Q: The target is ABC-three component system middle component 6, from Mycoplasmopsis primatum: MILPNKYIYLTESYYGLGALILQIIGKKKMTIDVIWEKFKEKYTPDNIYSFPNLQKILCTLIFLFTIKILNVNDKGEIYNENLEFNNL

The starting nanobody is: QVQLQESGGGLVQAGGSLRLSCAASGTTDSIKSMGWYRQAPGKERELVAGILLKVIRIYADSVKSRFTISRDNAKNTVYLQMNSLKPEDTAVYYCAATVVGGGIYQYWGQGTQVTVSS

Backbone model:
């Protein structure tokens, strides 16, 4: 037994889910409904070990907005603020 | 420090409607989200609906299209309009506010009982 499961799950709960959300958004602007629809299309309870509850999604979004990776416009569309670096 | 005051719970027949209110006071400028959670007997507390950054509304799948969260920015008050209520909506409903300062903190209301009779 290498590491406590507690450390592994905690890291995966926040950073892993954040990475999946960022992959779904990509270079686009999306409402939360579109993000959630695309997440459910790509990931199901059958192909992900720990399907996130709504609380986990909300906390992950708050985290990403707090560190300024995500932003939102007046239409409620969410986008990755740092995508200009990806165009280099 | 944030204080939350809830109102609007009660007893209603299935198919009926209720409107919950939650007024926030204190250091409200630091609030990043407000929302409603519920806890039925023997179950975990779950997020029902939330407003993030005043513009993003998120709903549990079980209440989508039946519940509407709204915010009065001038009053720092959120509302939960609950329509087409079902017996499985019976729970204690809690208002919560998420604040970012030196960390991420959650403040809770005292809870209001919603009972839906069949």
């Amino acid at each position: 037994m290498i590491l406590p499961n507690k450390y592994i799950y905690l890291t995966e709960s926040y950073y892993g889910l954040g990475a999946l959300i960022l992959q779904i958004i990509g270079k686009k602007k999306m409402t939360i409904d579109v993000i959630w629809e695309k997440f459910k299309e790509k990931y199901t309870p059958d192909n992900i070990y720990s399907f996130p509850n709504l609380q986990k999604i909300l906390c992950t979004l708050i985290f990403l907005f707090t560190i300024k990776i995500l932003n939102v416009n007046d239409k409620g569309e969410i986008y990755n603020e740092n995508l200009e670096f990806n165009n280099l | 420090q944030v204080q939350l005051q809830e109102s609007g719970g009660g007893l209603v027949q299935a198919g009926g409607s209720l409107r919950l209110s939650c007024a926030a006071s204190g250091t409200t400028d630091s609030i990043k989200s407000m929302g409603w959670y519920r806890q039925a007997p023997g179950k975990e507390r779950e997020l029902v609906a939330g407003i993030l950054l005043k513009v993003i509304r998120i709903y549990a799948d079980s209440v989508k299209s039946r519940f509407t969260i709204s915010r009065d920015n001038a009053k720092n008050t959120v509302y939960l309009q609950m329509n087409s209520l079902k017996p499985e909506d019976t729970a204690v409903y809690y208002c919560a506010a998420t604040v970012v300062g030196g960390g991420i903190y959650q403040y809770w209301g005292q809870g209001t009982q919603v009972t839906v009779s069949s």

Where do they meet?

A: On a mostly helical, largely hydrophobic patch. With each chain numbered sequentially, the binder's CDR2 covers target I32, L54, L58, L61, I62, F65, V72 and I78. In the binder's framework, L47 rests on target L54 and L58, Y37 hydrogen-bonds to target Q55, and D61 forms a salt bridge with target K40. All structures and binding effects here are computed and would need confirming by experiment.

Q: What does T98→Y do in the binder's CDR3?

A: It is predicted to be advantageous and is kept. Threonine touches only target I62, while tyrosine also reaches target L58 and C59, and binder I104 gains contact with target I62. The wider coverage may outweigh the loss of binder Y37's hydrogen bond.

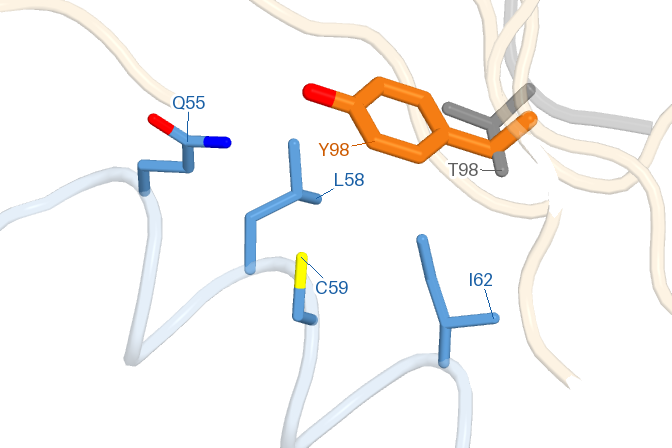
T98→Y, with the old side chain gray, the new one orange, and target Q55, L58, C59 and I62 blue. Throughout, dashed lines are the polar contacts of just the one model drawn; a bond that most other predictions lack is treated as absent in the text.

Q: What about I58→L and Y59→K in CDR2, with Y105→E in CDR3?

A: The trial scores above the best design so far, and all three edits carry forward. Binder position 58 still sits against target I32, L54 and L58, position 59 still grazes target L54, and position 105 makes no lasting contact. Binder I104 loses a contact with target F63. These contacts do not explain the gain.

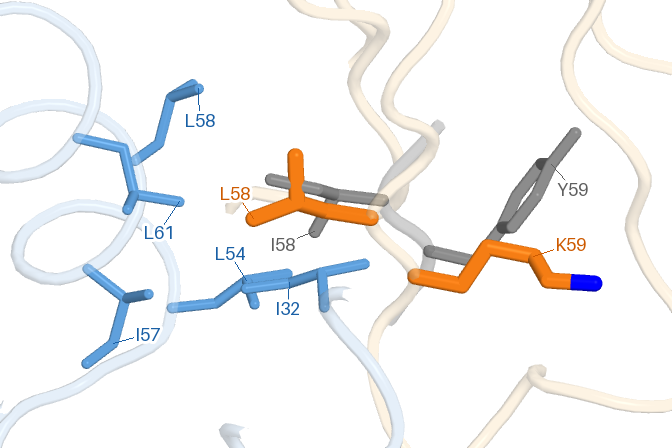
I58→L and Y59→K near target I32, L54 and L58.

Q: And I56→W in CDR2?

A: It comes out far behind in the prediction. Isoleucine nestles among target I32, F65, V72 and I78, whereas the tryptophan variant cannot be placed reliably. Its double ring is probably too bulky for that hollow.

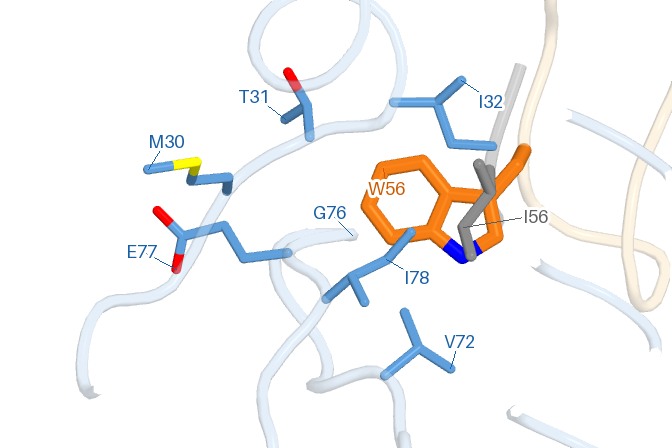
I56→W beside target I32, V72 and I78.

Q: How do L53→F, I56→A and K59→R fare, all in CDR2?

A: They score below the best design so far. Binder F53 keeps the contact with target F65 and R59 only brushes target D33 and L54, but A56 retains just target I32. Binder L52 also trades target F65 for I32. An underfilled hollow is a plausible cause, though no edit is isolated.

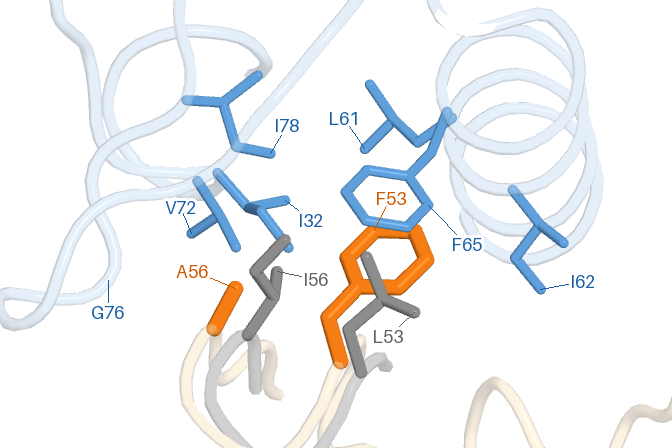
I56→A and L53→F with target I32, F65, V72 and I78.

Q: What of K32→H in CDR1, R57→K in CDR2 and I104→M in CDR3?

A: The combination is predicted to be damaging. Binder H32 gains target I62, binder V100 gains target T66, and position 57 still skims target I32. Methionine at 104 keeps target C59 and I62 but loses L10. That loss may matter, but the contacts give no clear explanation.

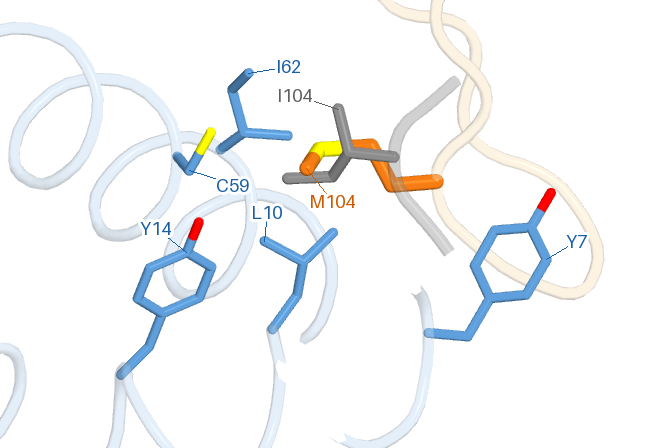
I104→M near target L10, C59 and I62.

Q: What if Y98→T restores the original CDR3 residue?

A: It is predicted to be tolerated, with little change, and tyrosine stays. Threonine gives up target L58 and C59, binder I104 loses target C59 and I62, and binder L58 loses target I32. The level result is unexplained by these losses, and suggests that tyrosine's benefit depends on the surrounding sequence.

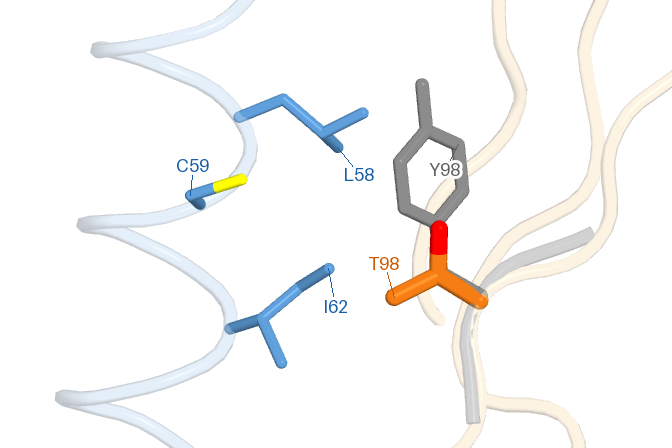
Y98→T with target L58, C59 and I62.

Q: And L52→A, L53→I and I56→V together in CDR2?

A: They score far below the best design so far, with no dependable binding pose. All three original residues touch target F65, and binder L52 also meets target L58, L61 and I62. Shortening two side chains and rebranching the other may remove too much hydrophobic packing.

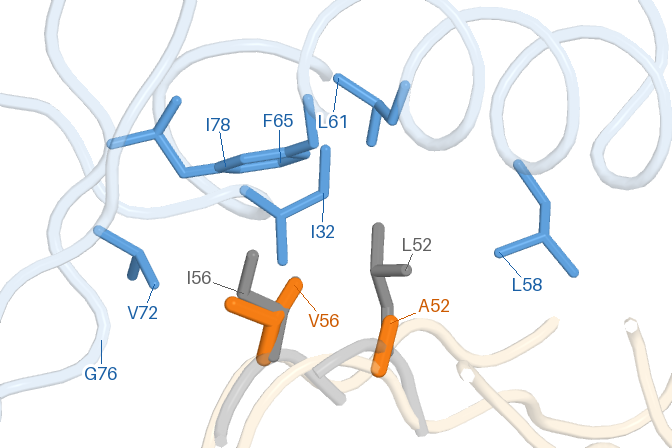
I56→V and L52→A laid onto the earlier design's pose, near target I32, L61 and F65.

Q: What does I56→H do?

A: It is predicted to be severely damaging, and the binder's placement becomes uncertain. A flat, polar ring likely suits the nonpolar hollow around target I32, F65, V72 and I78 much less than isoleucine does.

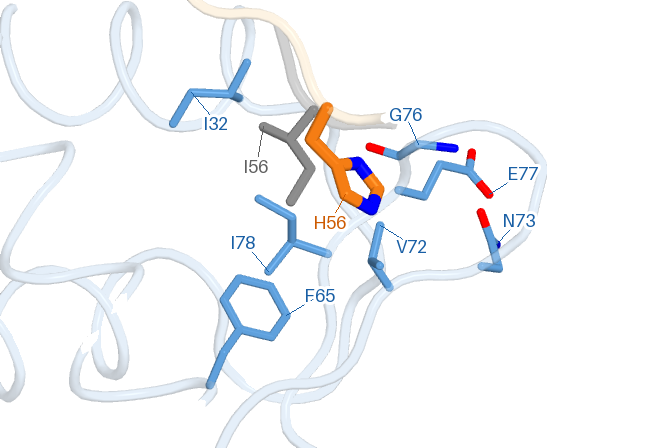
I56→H laid onto the earlier design's pose, among target I32, F65, V72 and I78.

Q: How about S33→K in CDR1, with L52→E and L58→I in CDR2?

A: This trial falls far behind in the prediction and yields no trustworthy pose. Binder S33 lies at the edge of target L58 and I62, and both binder leucines rest on hydrophobic residues. Burying new charges there, especially glutamate, is probably costly, though the edits cannot be separated.

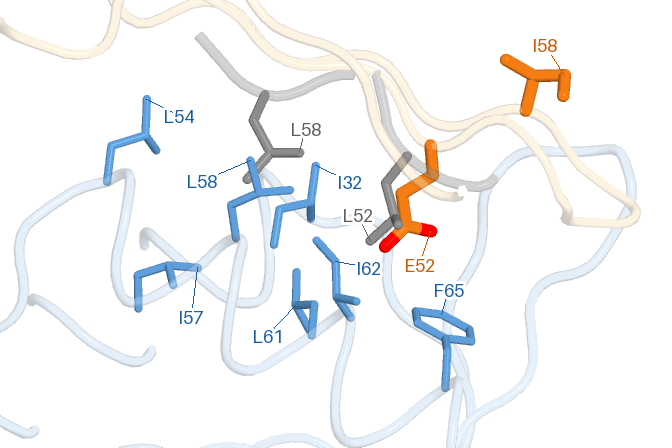
L52→E and L58→I laid onto the earlier design's pose, near target L54, L58, I62 and F65.

Q: What about I56→T and L58→V in CDR2, plus G103→M in CDR3?

A: They score far below the best design so far, and the new contacts are uncertain. Binder I56 and L58 both lean on target I32, so smaller or more polar replacements may loosen that packing. Methionine also adds bulk where glycine grazes target L10.

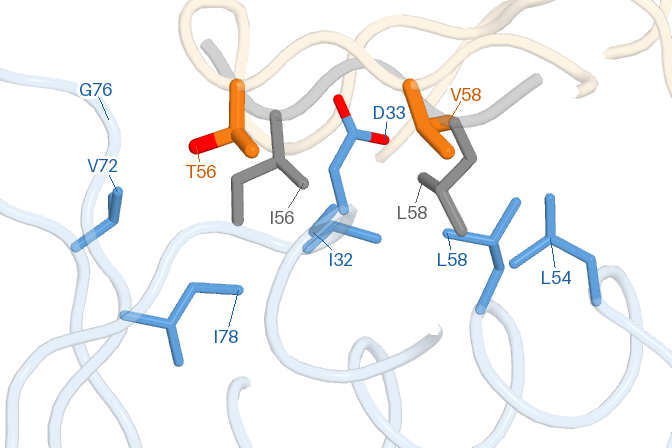
I56→T and L58→V beside target I32, L54 and V72.

Q: And L53→I alone?

A: It comes out behind in the prediction. Either side chain touches target F65, and binder S33 even gains target I62, so the contacts do not account for the drop. Leucine's shape may fit the ring better.

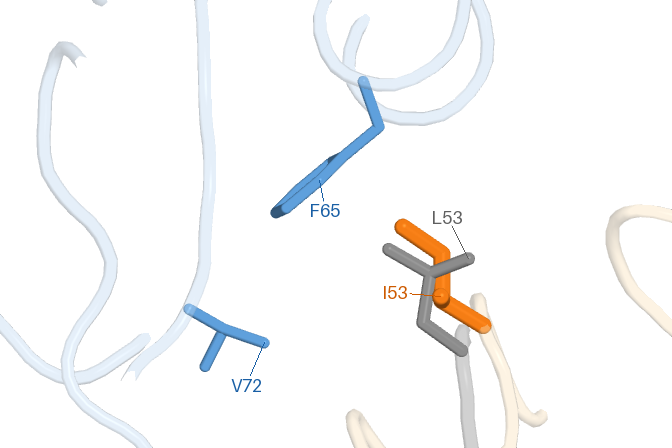
L53→I with target F65 and V72.

Q: What happens with L52→R?

A: It is predicted to be highly damaging, leaving no reliable pose. Leucine lies against target L58, L61, I62 and F65, which presumably offer nothing to offset arginine's charge.

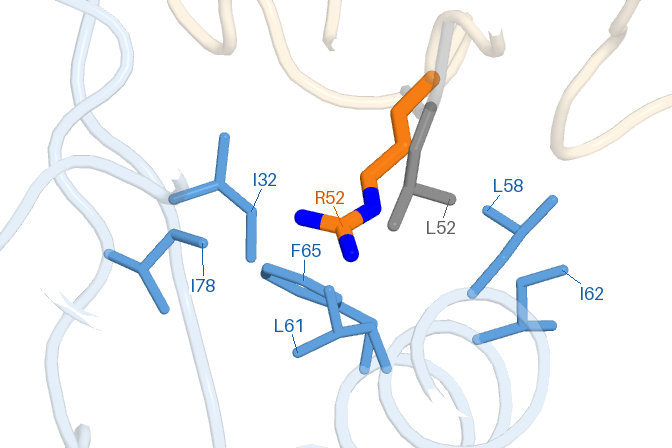
L52→R laid onto the earlier design's pose, against target L58, L61, I62 and F65.

Q: And with Y98→L?

A: It scores about level with the best design so far and is not adopted. Leucine keeps target L58 and I62 but loses C59. As with threonine, the aromatic ring appears dispensable in this background.

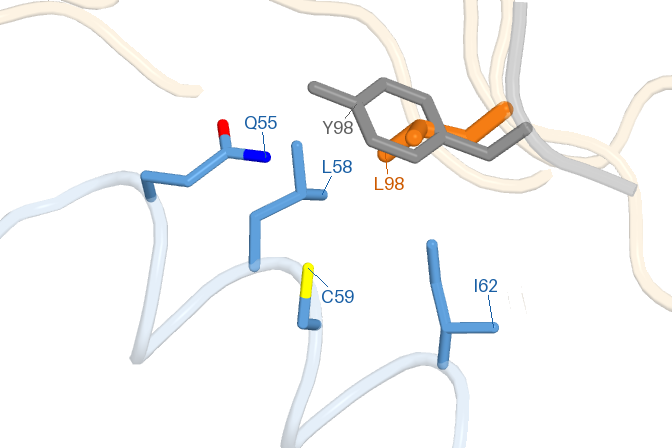
Y98→L near target Q55, L58, C59 and I62.

Q: How do S33→V, I56→V and V100→L fare, one in each CDR?

A: They come out far behind in the prediction, without a convincing pose. Valine at 56 may underfill the hollow, while positions 33 and 100, which only skim target I62 beforehand, both grow. Any of these could contribute.

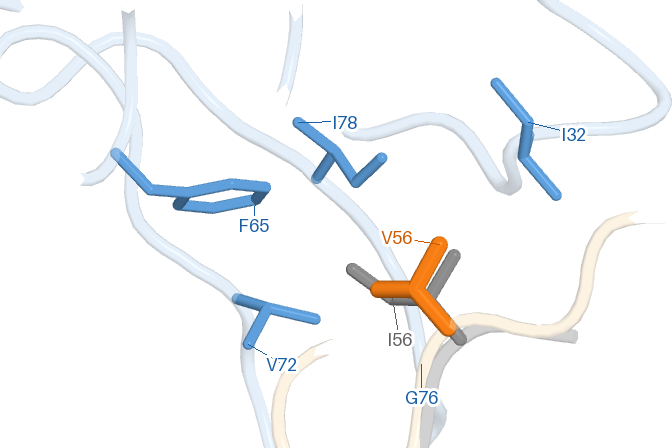
I56→V among target I32, F65, V72 and I78.

Q: What about I56→F?

A: It scores far below the best design so far, and its placement is unresolved. Phenylalanine is nonpolar like isoleucine, so the hollow between target I32, F65, V72 and I78 seems to select for shape as well.

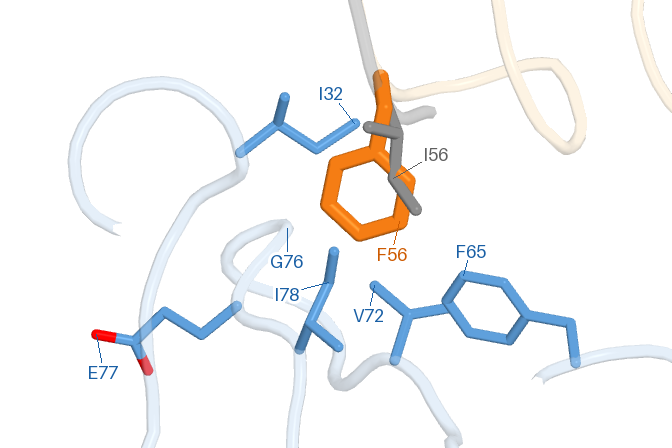
I56→F beside target I32, F65, V72 and I78.

Q: What does M34→I do in CDR1?

A: It is predicted to be advantageous and is carried forward. Neither residue makes lasting contact with the target. However, binder L53 gains target V72 and binder Y98 hydrogen-bonds to target Q55, while binder L52 loses target I62 and binder I104 loses target C59. The effect is probably indirect, through how the loops are supported.

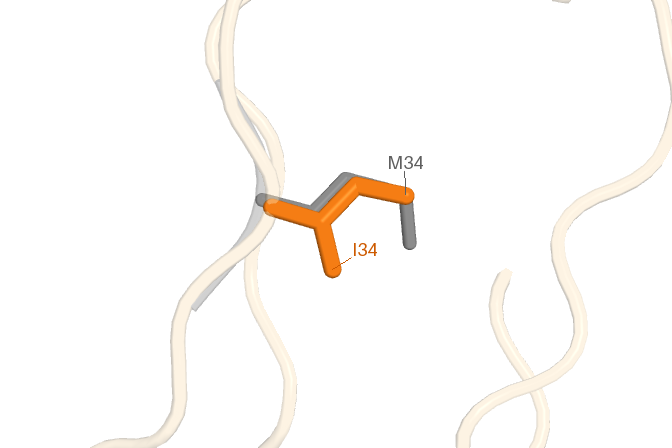
M34→I, with no target residue close enough to draw.

Q: And V99→T, G101→E and G102→Y in CDR3?

A: They are predicted to be tolerated, but bring no clear gain and are left out. None of these positions engages the target steadily before or after, which may be why so little changes.

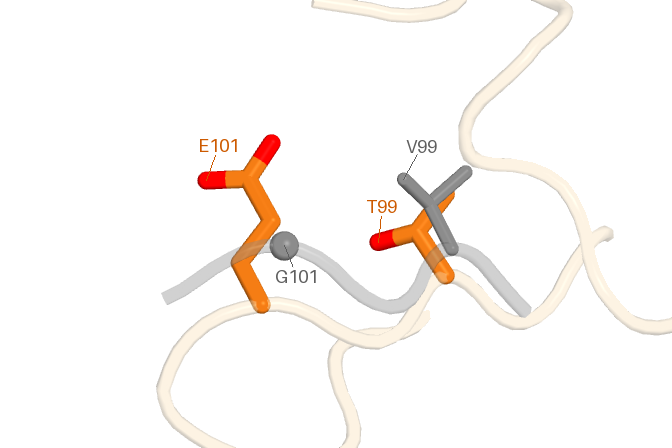
V99→T and G101→E, with no target residue close enough to draw.

Q: Which design is best overall?

A: The one carrying M34→I, I58→L, Y59→K, T98→Y and Y105→E. It comes out far ahead of the start in the prediction, with moderate confidence in its interface. Its sequence is: QVQLQESGGGLVQAGGSLRLSCAASGTTDSIKSIGWYRQAPGKERELVAGILLKVIRLKADSVKSRFTISRDNAKNTVYLQMNSLKPEDTAVYYCAAYVVGGGIEQYWGQGTQVTVSS

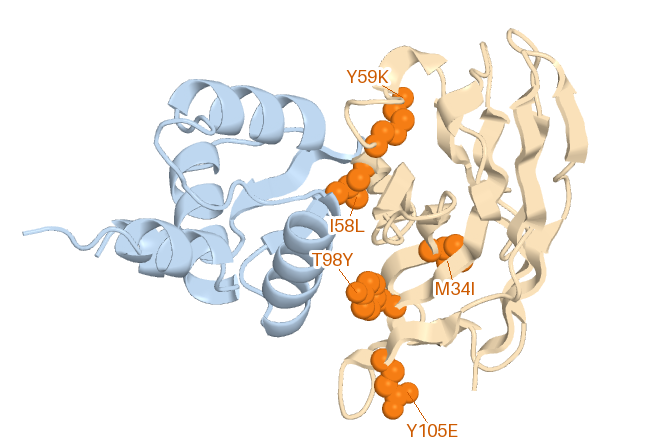
The final complex, with the target pale blue, the binder pale orange and the changed side chains as orange spheres.

Q: What does this target want from a binder?

A: The predictions favor an aliphatic CDR2: isoleucine at 56 for the hollow formed by target I32, F65, V72 and I78, and leucines at 52 and 53 against target F65. Binder L47, V55, L58 and I104 extend the hydrophobic contact, while binder Y37 and Y98 hydrogen-bond to target Q55 and binder D61 pairs with target K40. Isoleucine is favored over methionine at binder position 34, away from the interface. CDR3 has some latitude, accepting threonine or leucine at 98 in the background tried, and joint changes at 99, 101 and 102. The predictions disfavor rings at 56, charge at 52 and isoleucine at 53. Smaller residues at 52 or 56 also look risky, though that evidence comes only from combined edits.